Designing a minibinder against Pseudomonas acyl carrier protein

Target, Pseudomonas acyl carrier protein: MSRIAPFNPRSLSPDRDNSKTQHKETPDVPTTRETIIELISNAKVVADASSLRDNMKLIDQGIDSMDIFAIMLAIQDHYQIQIPDNDIEKLQTVNDLVNYIDAKQ

Starting binder: SVAKEIADRLLSLIRAIKRSGLKEEFEEKIMRLFKKYREYRTKLAPAEAAPPAAAEEAEEEAEEIAEELAEEIEEVEEELEREIRRRR

Here is the predicted structure of the unmutated complex.
């Protein structure tokens, strides 16, 4: 009398057979870019932060120097980090911000 | 935390200035406040290699900067209120 299938805990891989868990399931965690865009939007410095071009300088997209300082404050507060003045001067685009934050994780 | 409270107060001040149409009048004052806030944050997080005496000194300096910053923010807030009233 063989008790093969029920004892074999192949059913112990309830989510492993679901290699489709990497299938385009809706991500619940925002990416760094999405978080940065939300912070810029919440600072109310631009009408539509999602329309910002990632590799264009913020100053060239209608965001003035006061707005840039406000964005930097929001980022530092959200991530609980200190961005030195020398680094702030180099953070000119959304991509710069995203790469900087990713390096700090 | 004190740092978060100061940052939130600065953000609120910036937003009030922009809504009042006084951005150009207050830009230099805001830039100075932000520079002082960065100085405060630098003193809060001294280098890891710092000796204990240097870390204590930096913490004391950070507390002094935070007090000065709060006073300066209040002065700018009061000036903003006066300018808003003047524009009526």
């Amino acid at each position: 009398m063989s008790r093969i299938a029920p004892f074999n805990p192949r059913s112990l891989s309830p989510d492993r057979d679901n290699s489709k868990t990497q299938h385009k399931e809706t991500p619940d965690v925002p990416t760094t870019r999405e978080t940065i865009i939300e912070l810029i939007s919440n600072a109310k410095v631009v009408a539509d932060a999602s329309s910002l071009r990632d590799n264009m300088k913020l100053i060239d997209q209608g965001i003035d120097s006061m707005d840039i300082f406000a964005i930097m404050l929001a980022i530092q507060d959200h991530y609980q980090i200190q961005i030195p003045d020398n680094d702030i001067e180099k953070l000119q685009t959304v991509n710069d911000l995203v790469n900087y934050i990713d390096a700090k994780q | 935390s004190v740092a978060k409270e100061i940052a939130d107060r600065l953000l609120s001040l910036i937003r009030a200035i922009k809504r009042s149409g006084l951005k150009e009048e207050f830009e230099e004052k805001i830039m100075r406040l932000f520079k002082k806030y960065r100085e405060y944050r630098t003193k809060l997080a001294p280098a890891e290699a710092a000796p204990p005496a240097a870390a204590e000194e930096a913490e004391e300096e950070a507390e002094e900067i935070a007090e000065e910053l709060a006073e300066e923010i209040e002065e700018v807030e009061e000036e903003l209120e006066r300018e808003i009233r003047r524009r009526r």

All structures and binding effects here are computed estimates that await experimental confirmation.

(1) Against the target, the changes R19N, K23Q, E27D and F34L make for a worse predicted binder than the starting design. In the binder's second helix, Lys23 originally forms a salt bridge with target Asp64, Glu27 hydrogen-bonds to Ser65, and Phe34 rests on Phe69 and Leu73. The mutant cannot be docked reliably, so no single change can be blamed. The starting design remains the template, the best design so far.

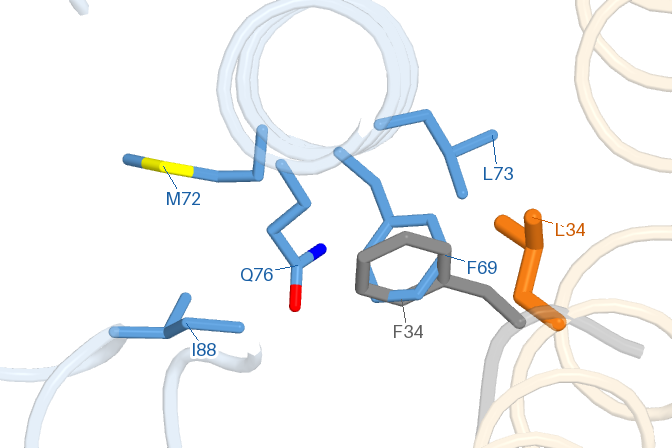
F34L near target Phe69 and Leu73, with the old side chain gray, the new one orange and target residues blue. Throughout, dashed lines are the polar contacts of just the one model drawn; some don't hold up in repeat predictions, and the text doesn't count them.

(2) Once V2L, L10F, M31S and F34Y are made, the predicted interaction is greatly strengthened. Tyr34 keeps target Phe69, trades Leu73 for Met72 and Ile88, and hydrogen-bonds to Gln76. Binder Phe10 and Ser31 retain their predecessors' contacts with Leu73 and Phe69, respectively, while position 2 stays outside the interface. Tyrosine's pairing of ring and hydroxyl is a likely contributor, although it is not tested alone. This mutant becomes the template.

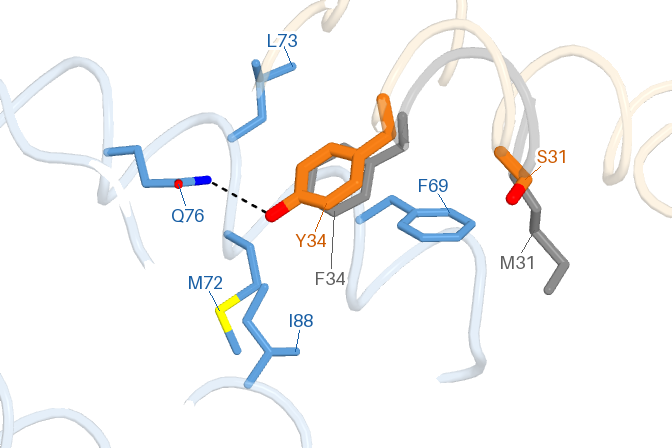
F34Y and M31S near target Phe69, Met72, Gln76 and Ile88.

(3) The modelled interface after A3V, A7L, R15E and S31N is much less stable. In the first helix, Glu15 loses the arginine's hydrogen bond to the backbone of target Ala43 and only grazes Lys44. Binder Leu7 gains Leu73, Asn31 stays on Phe69, and Val3 has no lasting partner. Reversing a charge against this acidic target may be costly, but the effects are not separated. The template stands.

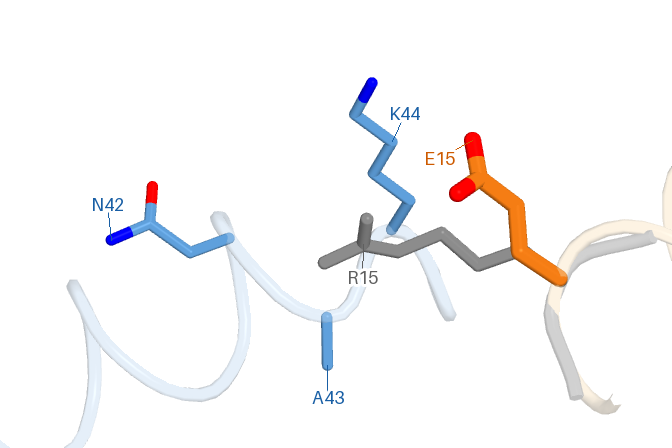
R15E beside target Asn42, Ala43 and Lys44.

(4) R41I makes for a worse predicted binder and is dropped. Arg41, in the second helix, forms a salt bridge with target Asp77 and a hydrogen bond to the Ile81 backbone. Isoleucine offers neither and simply lies against Gln76 and Gln82. A branched hydrophobic group probably suits this polar patch poorly.

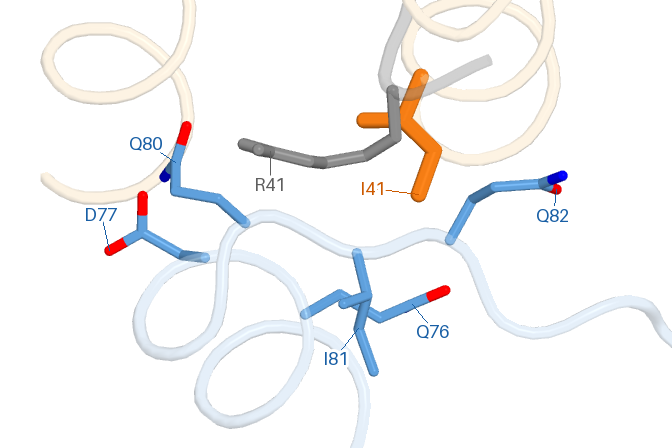
R41I among target Gln76, Asp77, Ile81 and Gln82.

(5) With T42N, the predicted interaction is severely undermined, and the template is kept. Thr42, in the second helix, only brushes target Gln82, yet the mutant has no dependable docked position. So marginal a contact does not explain the result.

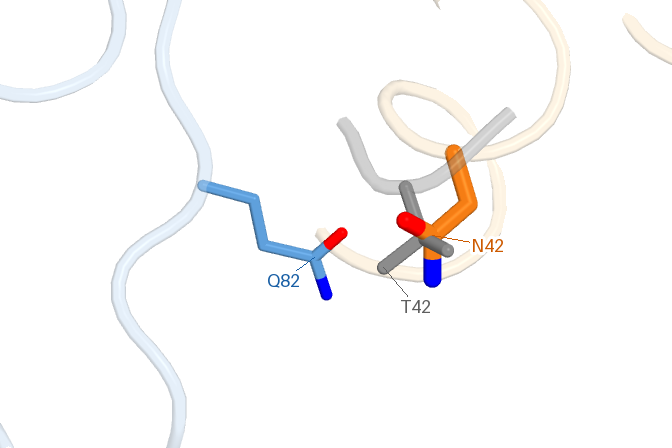
T42N near target Gln82.

(6) The interface after K23S is predicted to be more stable. The second helix gives up its salt bridge to target Asp64, and serine makes only glancing contact with Met66. A small side chain may fit this spot well enough to outweigh the lost charge pair. The mutant becomes the template.

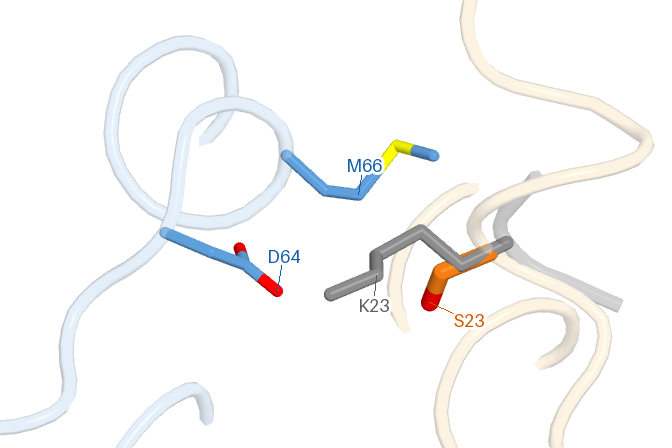
K23S beside target Asp64 and Met66.

(7) Together, K4R, A7M, E27F and A58F make for a far worse predicted binder, and none is kept. Binder Arg4 gains a salt bridge with target Asp77, Met7 adds Leu73, and Phe58, in the third helix, makes no steady contact. Phe27 replaces a hydrogen bond to Ser65 with packing against Ser65 and Phe69, while binder Arg15 loses contacts. The added bulk may disturb the fit, though the responsible change is unknown.

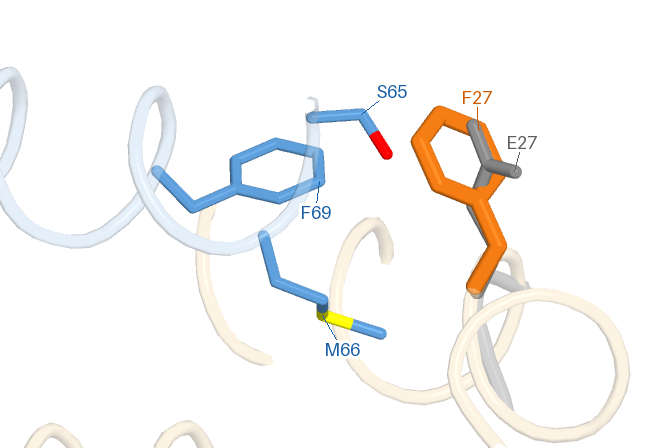
E27F near target Ser65 and Phe69, with the old binder superimposed on the new pose.

(8) Once Y37H is made, the predicted interaction is sharply weakened, so tyrosine stays. Both rings contact target Leu73 from the second helix, but histidine is smaller and more polar and probably covers the leucine less well. Nearby, binder Arg41 loses its hydrogen bond to the Ile81 backbone.

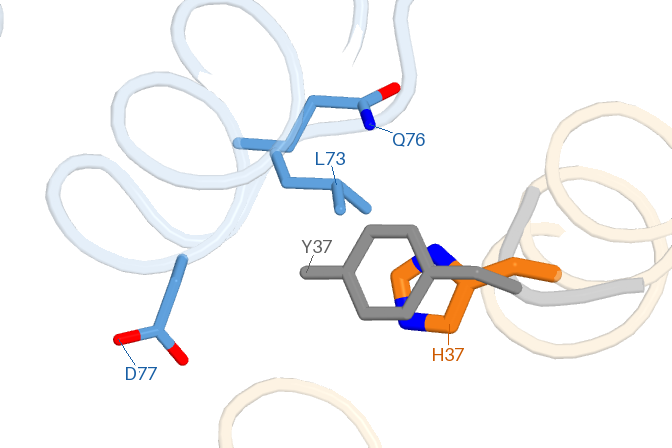
Y37H near target Leu73, Gln76 and Asp77.

(9) The modelled interface after R38N is more stable. Arg38, in the second helix, lies along target Pro84 and forms a salt bridge with Asp85. Asparagine gives these up, keeps a hydrogen bond to the Ile83 backbone and adds one to Gln76. Its short amide seems well matched to these neutral partners. Elsewhere, binder Ser23 now hydrogen-bonds to Asp64. This mutant becomes the template.

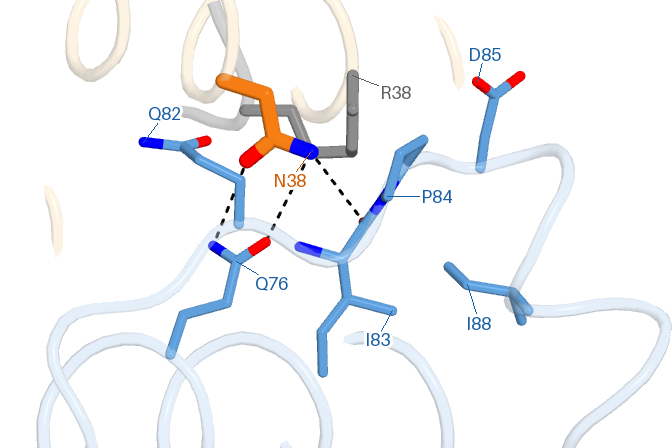
R38N among target Gln76, Ile83, Pro84 and Asp85.

(10) I14Y makes for a far worse predicted binder and is discarded. Ile14, in the first helix, sits on target Met66 and Phe69. Tyrosine keeps Met66 but leaves Phe69, reaching Val45 and Ala70 and hydrogen-bonding to Asp67. Binder Lys18 and Ser23 lose contacts with Asp64, suggesting that the large ring disturbs its neighbors.

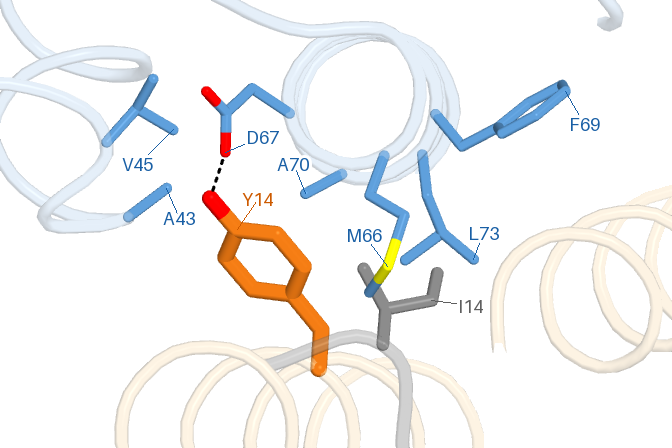
I14Y among target Val45, Met66, Asp67, Phe69 and Ala70.

(11) With K18T, the predicted interaction is undermined. Lys18, in the first helix, spans target Asp64, Met66 and Asp67, forming a salt bridge with the last. Threonine hydrogen-bonds to Asp67 but no longer reaches Met66. Length and positive charge both appear useful beside these aspartates, and lysine is retained.

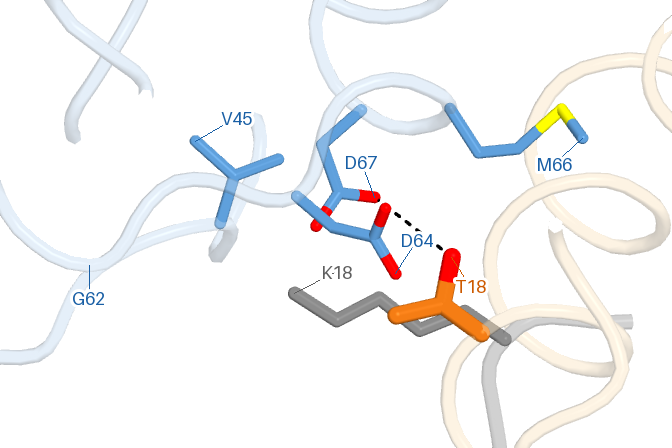
K18T near target Asp64, Met66 and Asp67.

(12) The interface after S23L is predicted to be much less stable. Leucine packs against target Asp64 and Met66 but cannot make serine's hydrogen bond to Asp64, and binder Lys18 loses contact with that aspartate. Crowding a carboxylate with a nonpolar group is a likely penalty. Serine stays.

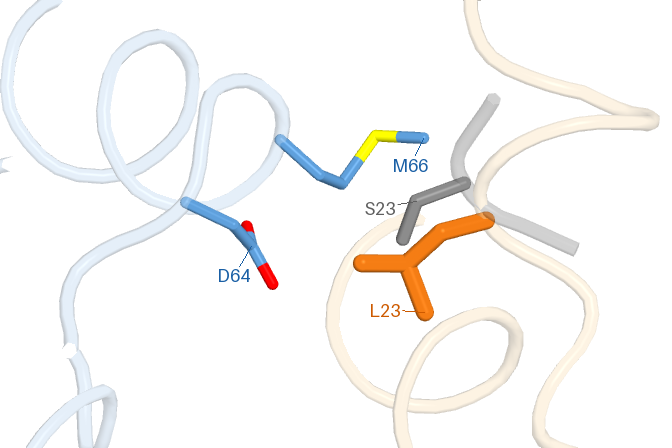
S23L beside target Asp64 and Met66.

(13) The combination I14V, I30P, Y37M and R41Y makes for a worse predicted binder. Val14 keeps target Met66 but loses Phe69, and Tyr41 lacks the arginine's hydrogen bonds to the Gln76 and Ile81 backbones. Binder Pro30 still contacts Met66 and Phe69, and Met37 still contacts Leu73, although proline tends to disrupt helices. The causes cannot be separated, and the template stands.

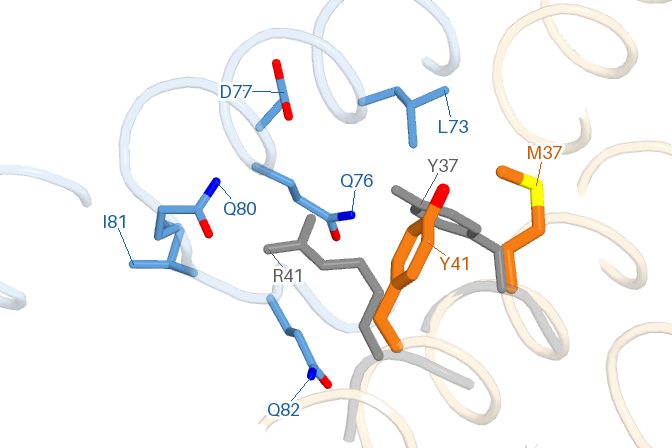
R41Y and Y37M near target Leu73, Gln76 and Gln82.

(14) Once R41S is made, the predicted interaction is roughly preserved. Serine loses the hydrogen bonds to the backbones of target Gln76 and Ile81 and only skims Gln82. Those bonds seem dispensable in this template, where Arg41 no longer pairs with Asp77 as it did when isoleucine was tried. With no clear gain, arginine stays.

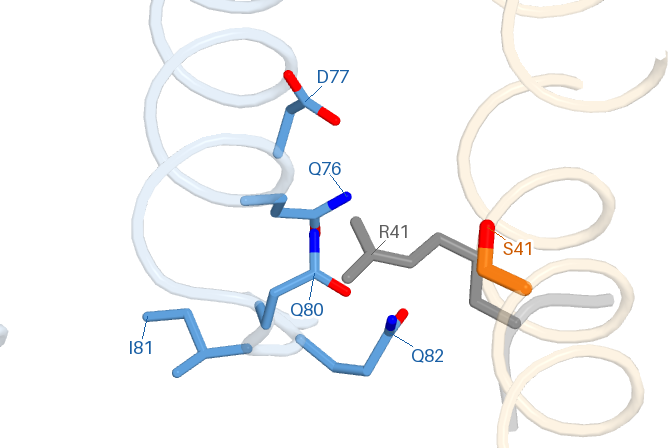
R41S near target Gln76, Ile81 and Gln82.

(15) The modelled interface after R15Q is less stable, and the change is dropped. Glutamine keeps the first helix's hydrogen bond to the backbone of target Ala43, so the local contacts do not explain the decline. Arginine's charge may provide a longer-range attraction to the acidic target.

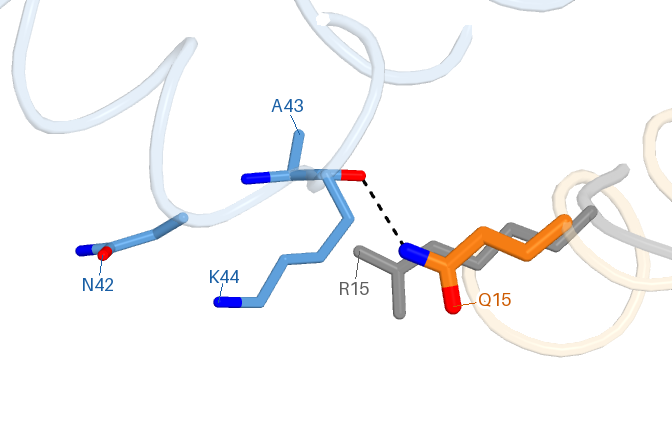
R15Q beside target Asn42, Ala43 and Lys44.

(16) I14L makes for a better predicted binder. Leucine holds target Met66 and Phe69 and adds Ala70, while binder Leu11 regains Leu73 and Ser23 settles against Met66. Leucine is the same size as isoleucine but branches farther from the backbone, which probably fits this hydrophobic surface better. The mutant becomes the template.

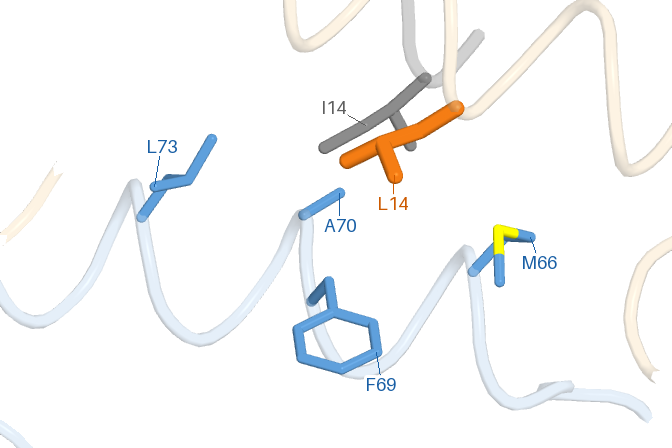
I14L among target Met66, Phe69, Ala70 and Leu73.

(17) With K35R, the predicted interaction stays about as it is in the template. Lys35, in the second helix, already touches target Asp85, and arginine turns the contact into a salt bridge. Such a pair may gain little if it remains exposed to water. Lysine is retained.

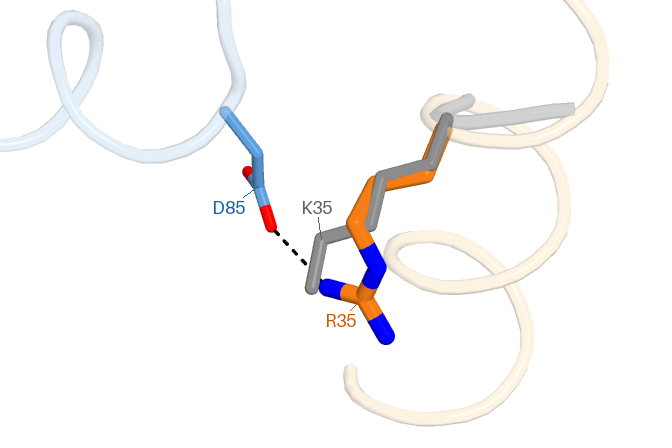
K35R beside target Asp85.

(18) The interface after Y34I is predicted to be far less stable. Tyr34 lies against target Phe69, Met72, Leu73, Gln76, Asp85 and Ile88, and hydrogen-bonds to Gln76 and the Ile83 backbone. Isoleucine keeps only Phe69, and the binder shifts on the target. This single change suggests that tyrosine anchors the complex, and the template stands.

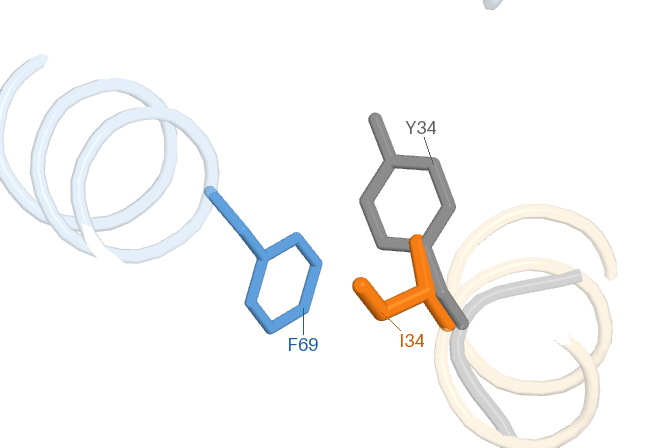
Y34I near target Phe69, with the old binder superimposed on the new pose.

(19) Together, S23Y, S31N, Y34W and T42Q make for a far worse predicted binder, and none is kept. Trp34 preserves most of tyrosine's packing but hydrogen-bonds to target Asp85 instead of Gln76 and Ile83. Binder Tyr23 and Asn31 lose the serines' hydrogen bonds to Asp64 and Asp85, respectively, and Gln42 remains peripheral. Any of these losses could contribute.

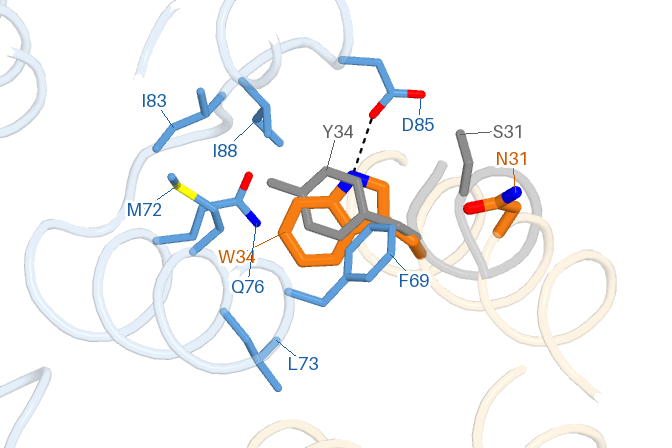
Y34W and S31N near target Phe69, Gln76, Ile83 and Asp85.

The best design overall is mutant 16, which carries V2L, L10F, I14L, K23S, M31S, F34Y and R38N. Its interface is modelled with confidence, and it is predicted to bind far better than the starting design.

Final binder: SLAKEIADRFLSLLRAIKRSGLSEEFEEKISRLYKKYNEYRTKLAPAEAAPPAAAEEAEEEAEEIAEELAEEIEEVEEELEREIRRRR

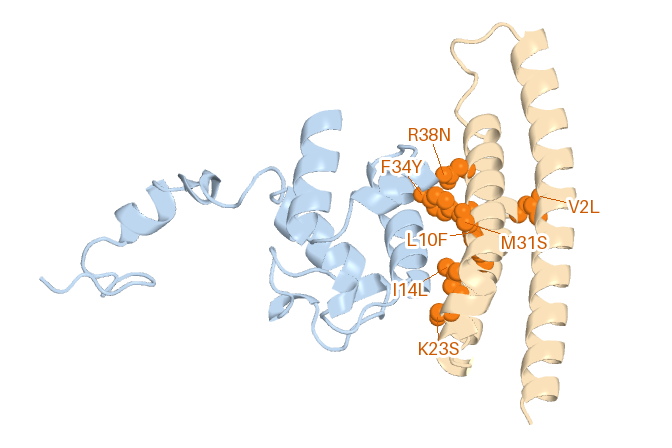
The final complex, with the target pale blue, the binder pale orange and side chains that differ from the start shown as orange spheres.

The predictions favor a binder that covers the target's hydrophobic strip of Met66, Phe69, Ala70 and Leu73, using Phe10, Leu11, Leu14, Ile17, Ile30 and Tyr37. Leucine is the best residue tried at position 14. Position 34 favors tyrosine, whose ring packs among target Phe69, Met72 and Ile88 while its hydroxyl meets Gln76 and the Ile83 backbone.

Around this core, the models prefer compact polar side chains at positions 23 and 38: serine for target Asp64, and asparagine for Gln76 and Ile83. They prefer long, positive ones at positions 15 and 18: arginine by the Ala43 backbone, and lysine for Asp67. Position 35 accepts lysine or arginine, and position 41 tolerates serine in place of arginine.

The predictions argue against tyrosine at position 14, leucine at 23, isoleucine at 34 or 41, histidine at 37 and asparagine at 42. They also caution against adding contacts or salt bridges for their own sake, since fit appears to matter more than number.